# Shaping a nanobody interface on an AsnC-family regulator

The target is a bacterial AsnC-family transcriptional regulator, or possibly one domain of it: MLSAIVLINVARGQVNETAQRLLEINGVSDVYSVTGEYDLVALVRVAQYDDLSTVVTTHMQKISSIEKTHTLMAFKCFSRADLQQAWDIGIE

The starting binder is a nanobody (VHH): QVQLQESGGGLVQPGGSLRLSCAASGRTSSNSYMGWFRQAPGKGREFVASISWSGEFTDYTDSVKGRFTISRDNAKNTMYLQMNNLKPEDTATYYCARFEGGMGLHLVDVDGHWGQGTQVTVSS

Predicted structure:
């Protein structure tokens, strides 16, 4: 399981429409409308690295309202549920 | 309670074509992905193709790109896989699936519904 956080700027007035289209991309689990320098944050979860390239490079590029993206690759997820699962299956 | 029924499998010569159908019955979700997976004897189940609920986003495994086309008709609750230029390595049991989006492109262990499979055999 690979995870990424994609920071997204969109064309003026198109945040809600862009978020809906992003959710239709298989691999995008959640989309947040945020304050600050970016407009949207998409959480991406995929089984393999090539799938991440498909989501970000191929599918997101079809959405013309997206003006720029910045992708943060996640190496580890720290959560209370994951801490319990990590002890059971040895994930660090 | 969704039930999925595949059809359209069979025996075909190399270079031939088949069209698989997956009819959904029961309550349907407007926001679900549908996809095709296959399993050859002695191998694990592999992803073939998927399509989003509007049909706008499709994904294909590399070995079928340019030969297979996935589509869906939401008015009929039916998904199709047009398979052209079939090769012996395409021989497998083909399964359709309906699943929630955002779980990953190739995760076979997703919370979803699966059909019983249809056999495709490509041989001379």
């Amino acid at each position: 399981m690979l995870s990424a956080i994609v920071l997204i700027n969109v064309a003026r007035g198109q945040v809600n429409e862009t978020a809906q289209r992003l959710l239709e991309i298989n691999g995008v689990s959640d989309v947040y409308s945020v304050t600050g320098e970016y407009d949207l944050v998409a959480l991406v979860r995929v089984a393999q690295y090539d799938d991440l390239s498909t989501v970000v490079t191929t599918h997101m590029q079809k959405i013309s309202s997206i003006e720029k993206t910045h992708t943060l690759m996640a190496f580890k997820c720290f959560s209370r549920a994951d801490l319990q699962q990590a002890w059971d299956i040895g994930i660090e | 309670q969704v039930q999925l029924q595949e059809s359209g499998g069979g025996l075909v010569q190399p270079g031939g074509s088949l069209r698989l159908s997956c009819a959904a019955s029961g309550r349907t979700s407007s926001n679900s992905y549908m996809g095709w997976f296959r399993q050859a004897p002695g191998k694990g189940r592999e992803f073939v193709a998927s399509i989003s609920w509007s049909g706008e986003f499709t994904d294909y495994t590399d070995s079928v790109k340019g030969r297979f086309t996935i589509s869906r008709d939401n008015a009929k609750n039916t998904m199709y896989l047009q398979m052209n230029n079939l090769k012996p390595e395409d021989t497998a049991t083909y399964y359709c699936a309906r699943f929630e989006g955002g779980m990953g492109l190739h995760l076979v262990d997703v919370d979803g519904h699966w059909g019983q499979g249809t056999q495709v055999t490509v041989s001379s």

The site includes the target's stretch from R21 to S29, its R45 to Q48 segment, a helical face carrying D51, T54 and H59, and the nearby M1, K62 and I63. Numbering runs sequentially along each chain, without an antibody scheme. All structures and binding outcomes here are computed predictions, not measurements.

Each variant is compared with the parent sequence, the best design up to that point. Replacements are always in the binder, and the residues they contact belong to the target.

## The surface from L23 to N26

The first variant is Y33S/S54R/H106Y. In CDR1, Y33 hydrogen-bonds to the target backbone from L23 to N26; S54 in CDR2 bonds to E24, and H106 in CDR3 to D51. Computed binding goes down. No reliable pose emerges, perhaps because polar contacts in all three loops are disturbed together.

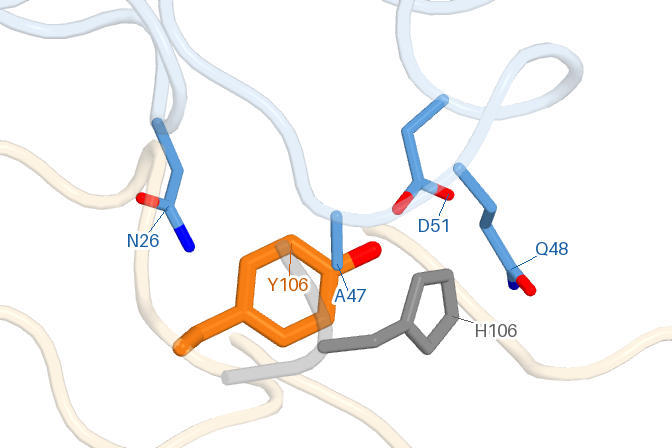
H106Y on the parent's pose near N26, A47 and D51, with old side chains gray, new ones orange and target residues blue. These views use one predicted model apiece and draw its polar contacts as dashes; the discussion ignores those that don't recur across predictions.

Y33V/T58I/M103Q replaces the same tyrosine, along with T58, which grazes H59, and M103, which grazes M1, N26 and R45. The predicted effect is positive, and this becomes the parent sequence. All three new side chains make only faint contact, but S50 gains a hydrogen bond to N26 and L105 a backbone bond to A47, while G104 loses its bond to N26. The smaller valine may let the loops settle differently, though its contribution is not isolated.

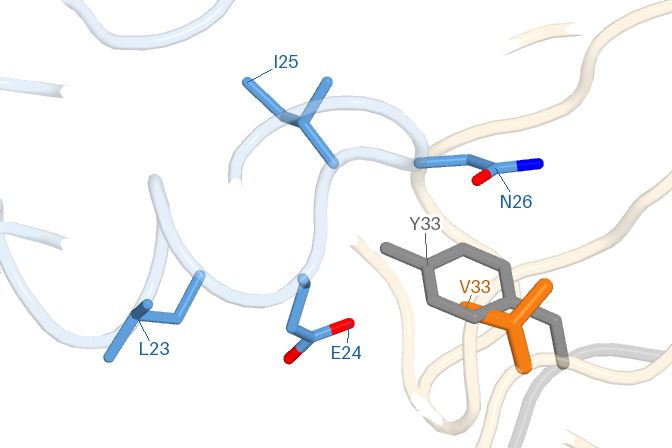
Y33V beside the target's L23, E24, I25 and N26.

## The nonpolar contacts and their neighbours

In F57L/G102A/L105W, F57 starts against E24, I25, H59, K62 and I63, and G102 skims G27 to S29 and R45. L105 rests against N26, V46, D51 and T54, with backbone bonds to R45 and A47. The modelled interface deteriorates sharply, leaving no dependable pose. Leucine may cover too little of the ring's patch, and tryptophan may crowd the space at 105.

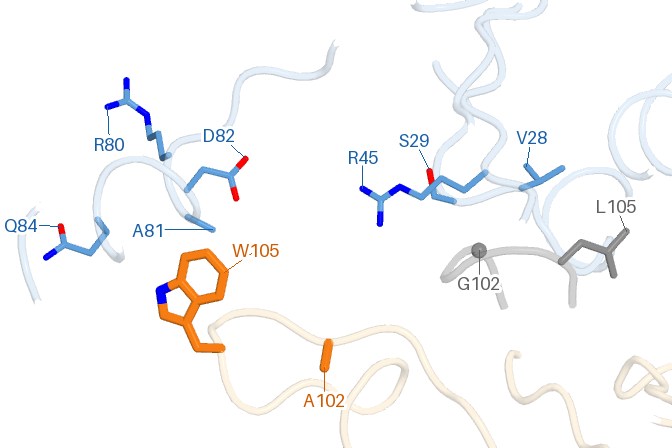
L105W and G102A on the parent's pose, with target V28, S29 and R45.

W53R/H106Y changes a tryptophan that only brushes E24 and the histidine bonded to D51. It is far inferior by the score. The pose shifts, R53 still only brushes E24, and Y106 touches D51 without a hydrogen bond. L105 also loses its backbone bond to A47, suggesting that the longer side chain at 106 unsettles CDR3.

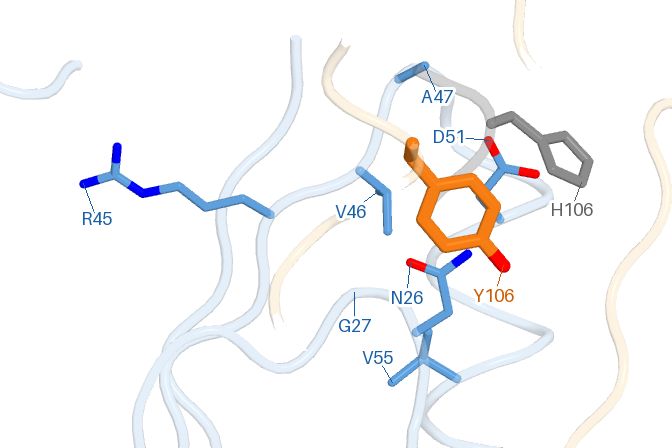
H106Y near the target's R45, A47 and D51.

Next, F57V/G102Y alters the ring lying across I25, H59 and I63 and the glycine near G27. Computed binding drops steeply, and the binder cannot be placed with confidence. Valine probably lacks the ring's reach, while tyrosine may be hard to fit into the loop.

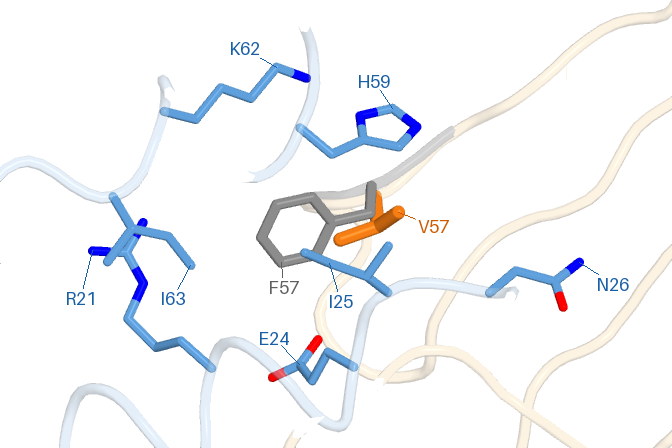
F57V on the parent's pose, facing I25, H59, K62 and I63.

S50A/G102R removes the hydroxyl bonded to N26 and again replaces the glycine near G27. This is expected to reduce affinity. The binder docks differently, with A50 against F75 and R102 bonding to H70 and touching L72. These contacts belong to another pose and apparently do not make up for leaving the original one.

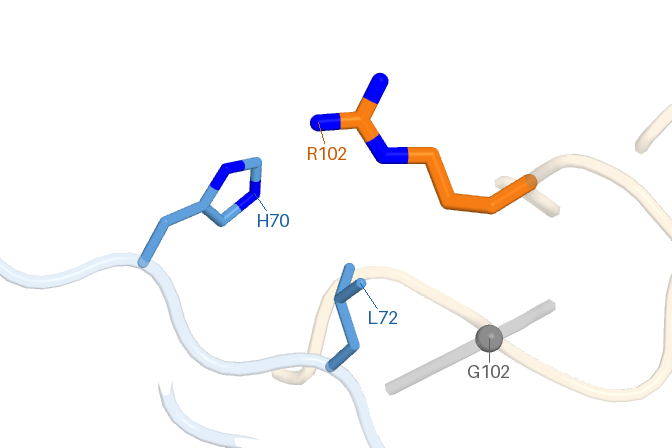
G102R with target H70 and L72, the parent overlaid on the variant's pose.

W53Y/F57M exchanges the tryptophan at the edge of E24 and the phenylalanine over I25 and H59. The predicted effect is strongly negative, with no trustworthy pose. Since W53 contributes little contact, trading a flat ring for flexible methionine at 57 is the likelier cause.

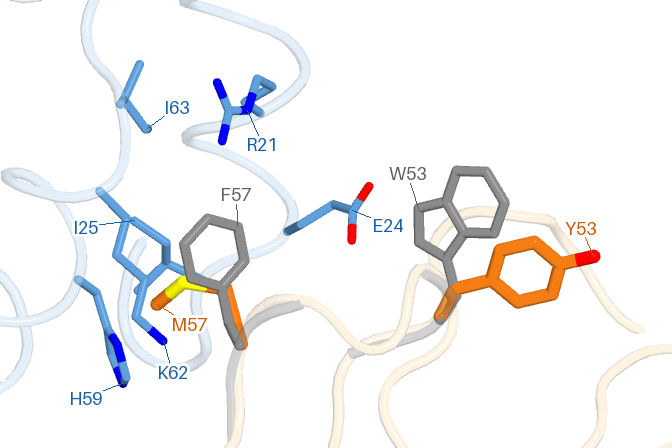
F57M and W53Y on the parent's pose, near E24, I25, H59 and I63.

## The polar contacts at N26, E24 and D51

S50I/H106M/L107S replaces the partners of N26, D51 and M1, respectively. The variant is much inferior by the score, and its placement is uncertain. Isoleucine and methionine cannot reproduce the lost hydrogen bonds, and serine offers M1 little nonpolar surface, so any of the three could contribute.

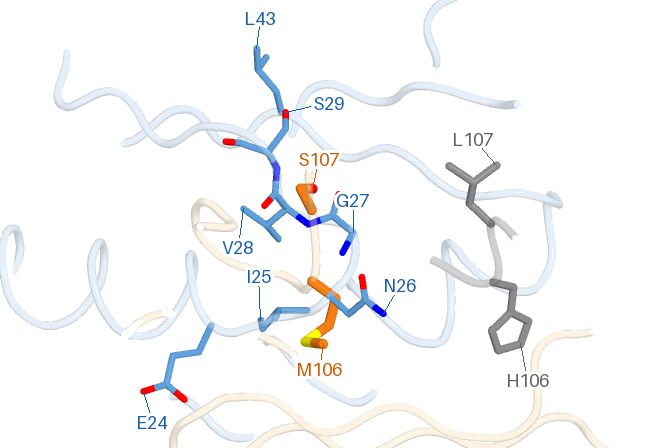
H106M and L107S on the parent's pose, with the target's E24 to S29.

In S50T/S52Y/G101S, the original serines bond to N26 and E24, respectively, and the glycine lightly meets N26 and V28. The modelled interface deteriorates greatly, with no convincing pose. Both serine positions keep a hydroxyl, but every replacement adds bulk, which this closely approached stretch may not accommodate.

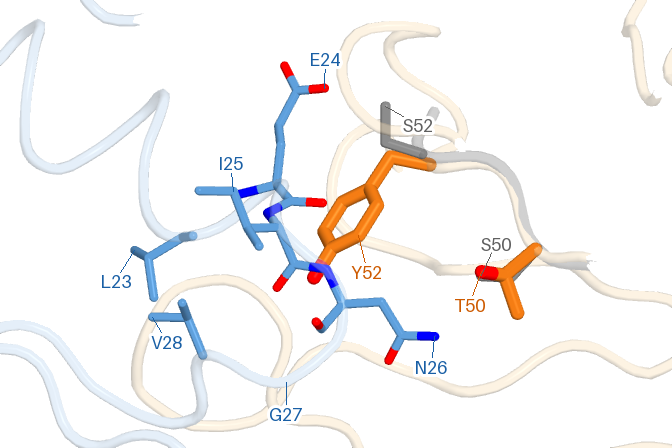
S52Y and S50T on the parent's pose, beside E24, I25 and N26.

S54K/E56Y/G102I changes the serine bonded to E24, the glutamate that forms a salt bridge with R21 and a backbone bond to K62, and the glycine near G27. A large loss of affinity is predicted, and no pose is well supported. Lysine might seem to suit acidic E24, but it also brings positive charge toward R21 just as that residue's acidic partner disappears.

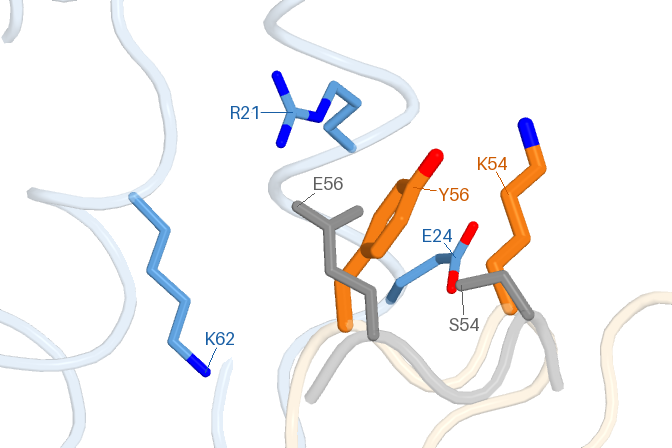
E56Y and S54K on the parent's pose, with target R21, E24 and K62.

## CDR3 and the rim around N26

F99W/H106G enlarges a ring that just reaches N26 and removes the side chain bonded to D51. Computed binding falls a long way. Without a reliable pose the cause is uncertain, but glycine both gives up the D51 contact and may loosen the loop.

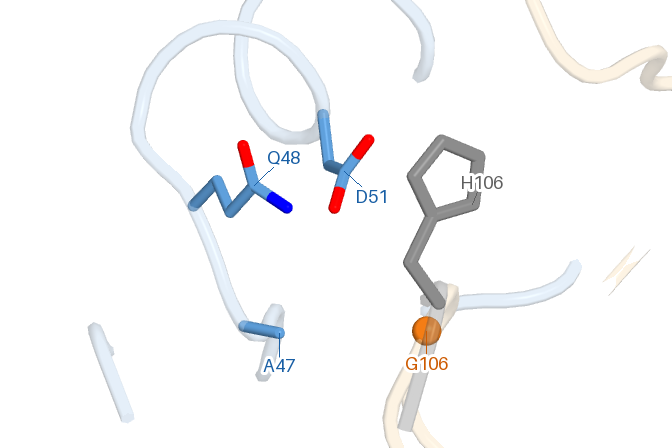
H106G near the target's A47, Q48 and D51.

N31T/F99Y changes a CDR1 asparagine with no steady target contact and the same ring beside N26. The modelled interface improves, and this variant becomes the parent sequence. T31 rests against L23 and Y99 hydrogen-bonds to N26, although S52 loses its bond to E24. Threonine's methyl group suits a leucine and tyrosine's hydroxyl suits an amide, so either or both may explain the gain.

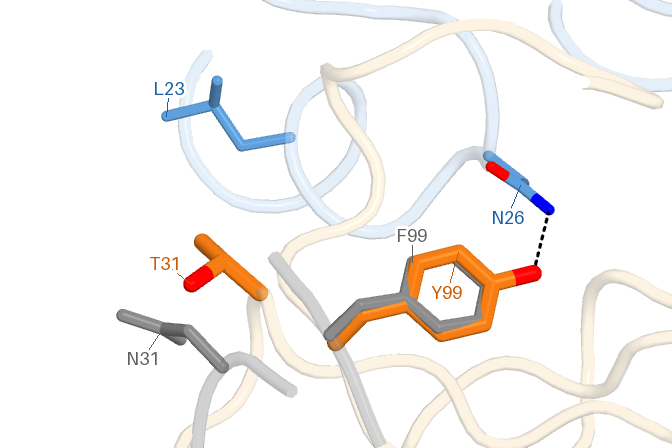
N31T and F99Y with the target's L23 and N26.

S52Q/D59E/Y99F lengthens the serine touching E24 and the aspartate bonded to the target's H59, and removes the hydroxyl bonded to N26. The predicted effect is heavily negative. In a different pose, Q52 has no steady contact, E59 forms a salt bridge with K76, and F99 meets Y49, M73 and F75. Phenylalanine at 99 supported the original pose earlier, which casts suspicion on the longer side chains.

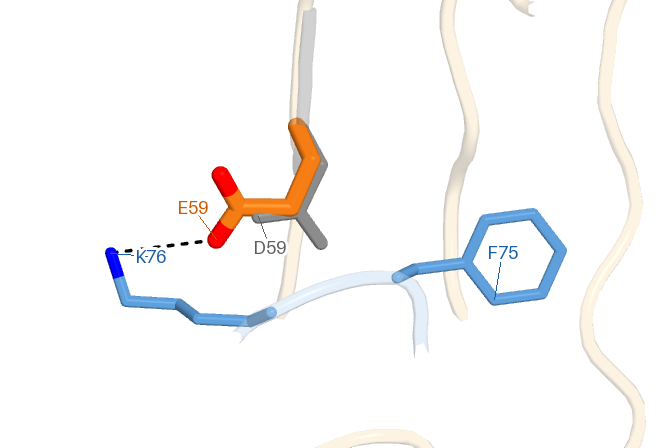
D59E with target F75 and K76, the parent overlaid on the variant's pose.

In V33I/G101D/H106K, the valine starts against N26, the glycine has a backbone bond to G27, and the histidine bonds to D51. Affinity is expected to fall substantially, and the binder finds no well-defined position. Aspartate may obstruct the close backbone approach at 101, and lysine's charge need not substitute for histidine's shape.

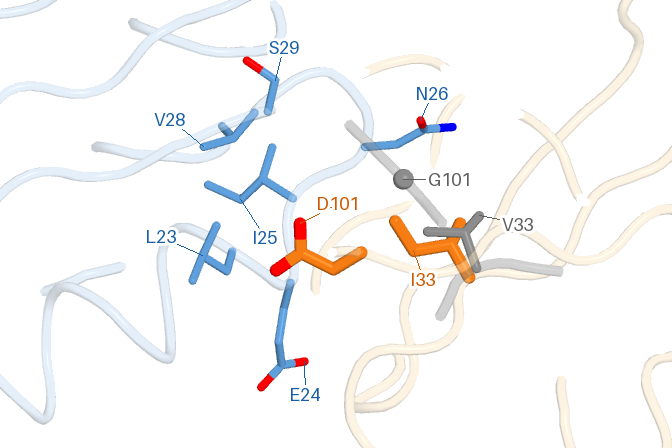
G101D and V33I on the parent's pose, along the target's L23 to N26, V28 and S29.

## The CDR2 patch and the CDR3 backbone pairing

S52Y/S54D/L105V replaces both serines at E24 and the leucine lying against N26, D51 and T54. Computed binding goes down markedly, without a credible pose. Aspartate would face the like charge of E24, tyrosine may crowd it, and valine may underfill the leucine's space.

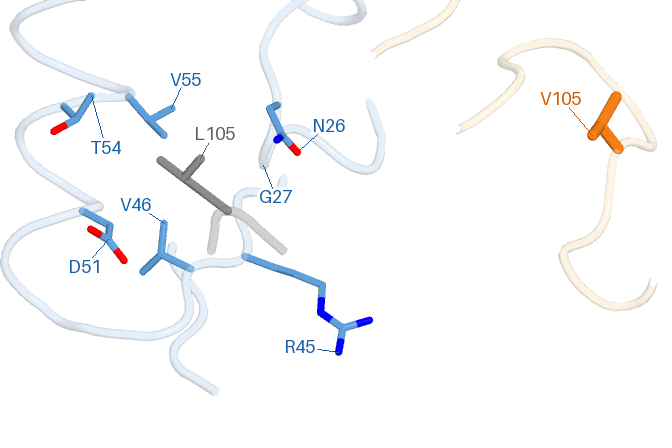
L105V on the parent's pose, near N26, V46, D51 and T54.

Y99D/L107F changes the tyrosine bonded to N26 and the leucine touching M1. The variant is inferior by the score. D99 makes no steady contact, while F107 spreads across M1, R45, V46 and A47. S52 regains its bond to E24 and the L105 backbone gains one to N26, but the backbone pairings of G101 with G27 and L105 with R45 and A47 disappear. Broader side-chain contact seems a poor exchange for them.

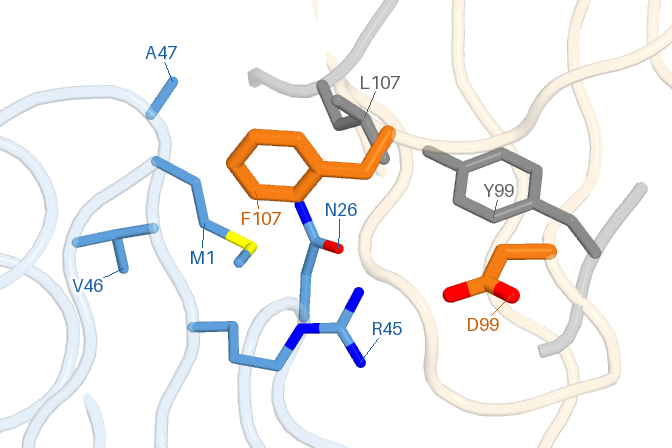
L107F and Y99D with target M1, N26, R45, V46 and A47.

S54N/F57Q/L105R alters the serine bonded to E24, the ring over I25 and H59, and the leucine against D51 and T54. The modelled interface deteriorates severely, and no pose can be trusted. Two major nonpolar side chains become polar, which probably outweighs any attraction between arginine and D51.

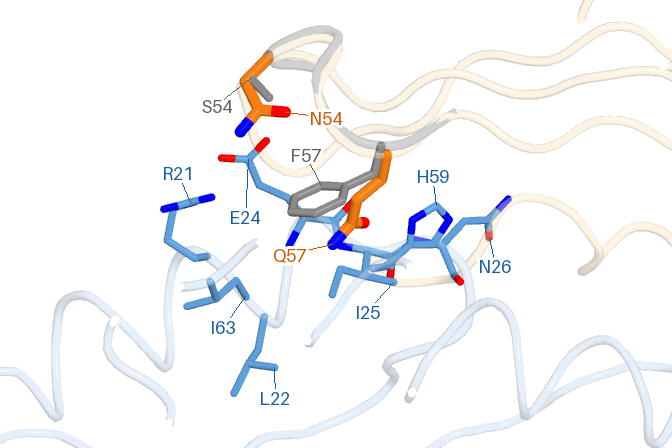
F57Q and S54N on the parent's pose, near E24, I25, H59 and I63.

S54R/F57M/L107V replaces that serine and ring together with the leucine at M1. The predicted effect is strongly negative. R54 forms a salt bridge with E24 but sits close to the positive R21. M57 keeps I25, H59 and K62 while losing E24 and I63, and V107 touches M1 and A47. Repulsion and thinner coverage at 57 plausibly outweigh the salt bridge.

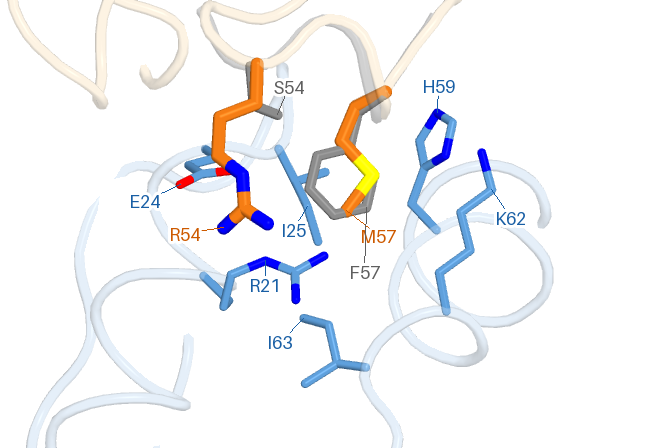
F57M and S54R among the target's R21, E24, I25, H59, K62 and I63.

Y99W/L105T/L107F changes the tyrosine bonded to N26, the leucine whose backbone pairs with R45 and A47, and the leucine at M1. Computed binding declines sharply. W99 still bonds to N26, F107 touches M1, and T105 bonds to D51. However, that backbone pairing is gone, as are the bonds from S50 to N26 and H106 to D51. One new polar contact apparently cannot replace this network.

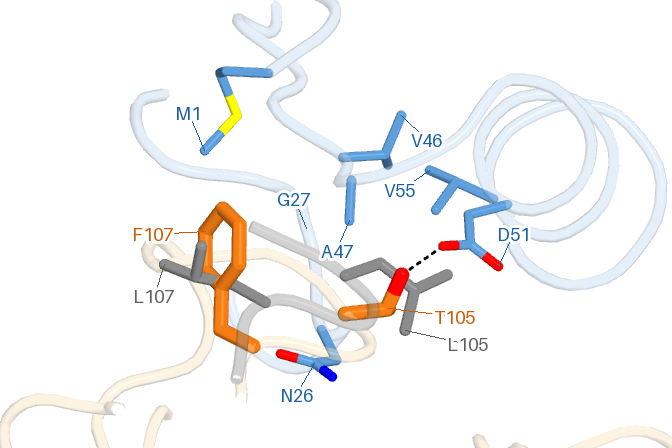
L105T and L107F near the target's M1, N26, A47 and D51.

## The interface as a whole

The best design carries N31T/Y33V/T58I/M103Q/F99Y: QVQLQESGGGLVQPGGSLRLSCAASGRTSSTSVMGWFRQAPGKGREFVASISWSGEFIDYTDSVKGRFTISRDNAKNTMYLQMNNLKPEDTATYYCARYEGGQGLHLVDVDGHWGQGTQVTVSS

It is far superior to the start by the score, although its predicted interface is only moderately confident.

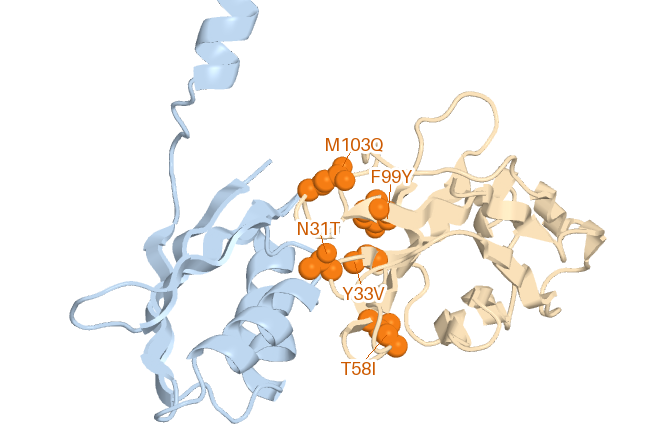
The whole final complex, with the target pale blue, the binder pale orange and the changed side chains as orange spheres.

Because replacements always came in groups, the preferences at single positions are inferences. In CDR2, the predictions favor phenylalanine at 57 across the target's I25, H59 and I63, small serines at 52 and 54 beside E24, and acidic residues at 56 and 59 facing R21 and H59. Around the target's N26 they favor valine at 33 and hydroxyls from S50 and Y99, with T31 meeting L23 nearby.

In CDR3, they favor glycines at 101 and 102, leucine at 105 with its backbone paired to R45 and A47, histidine at 106 for D51, and leucine at 107 for M1. They disfavor extra bulk at the small serines and glycines, either charge at 54, loss of the ring at 57, and new side-chain contacts that come at the cost of CDR3's backbone hydrogen bonds.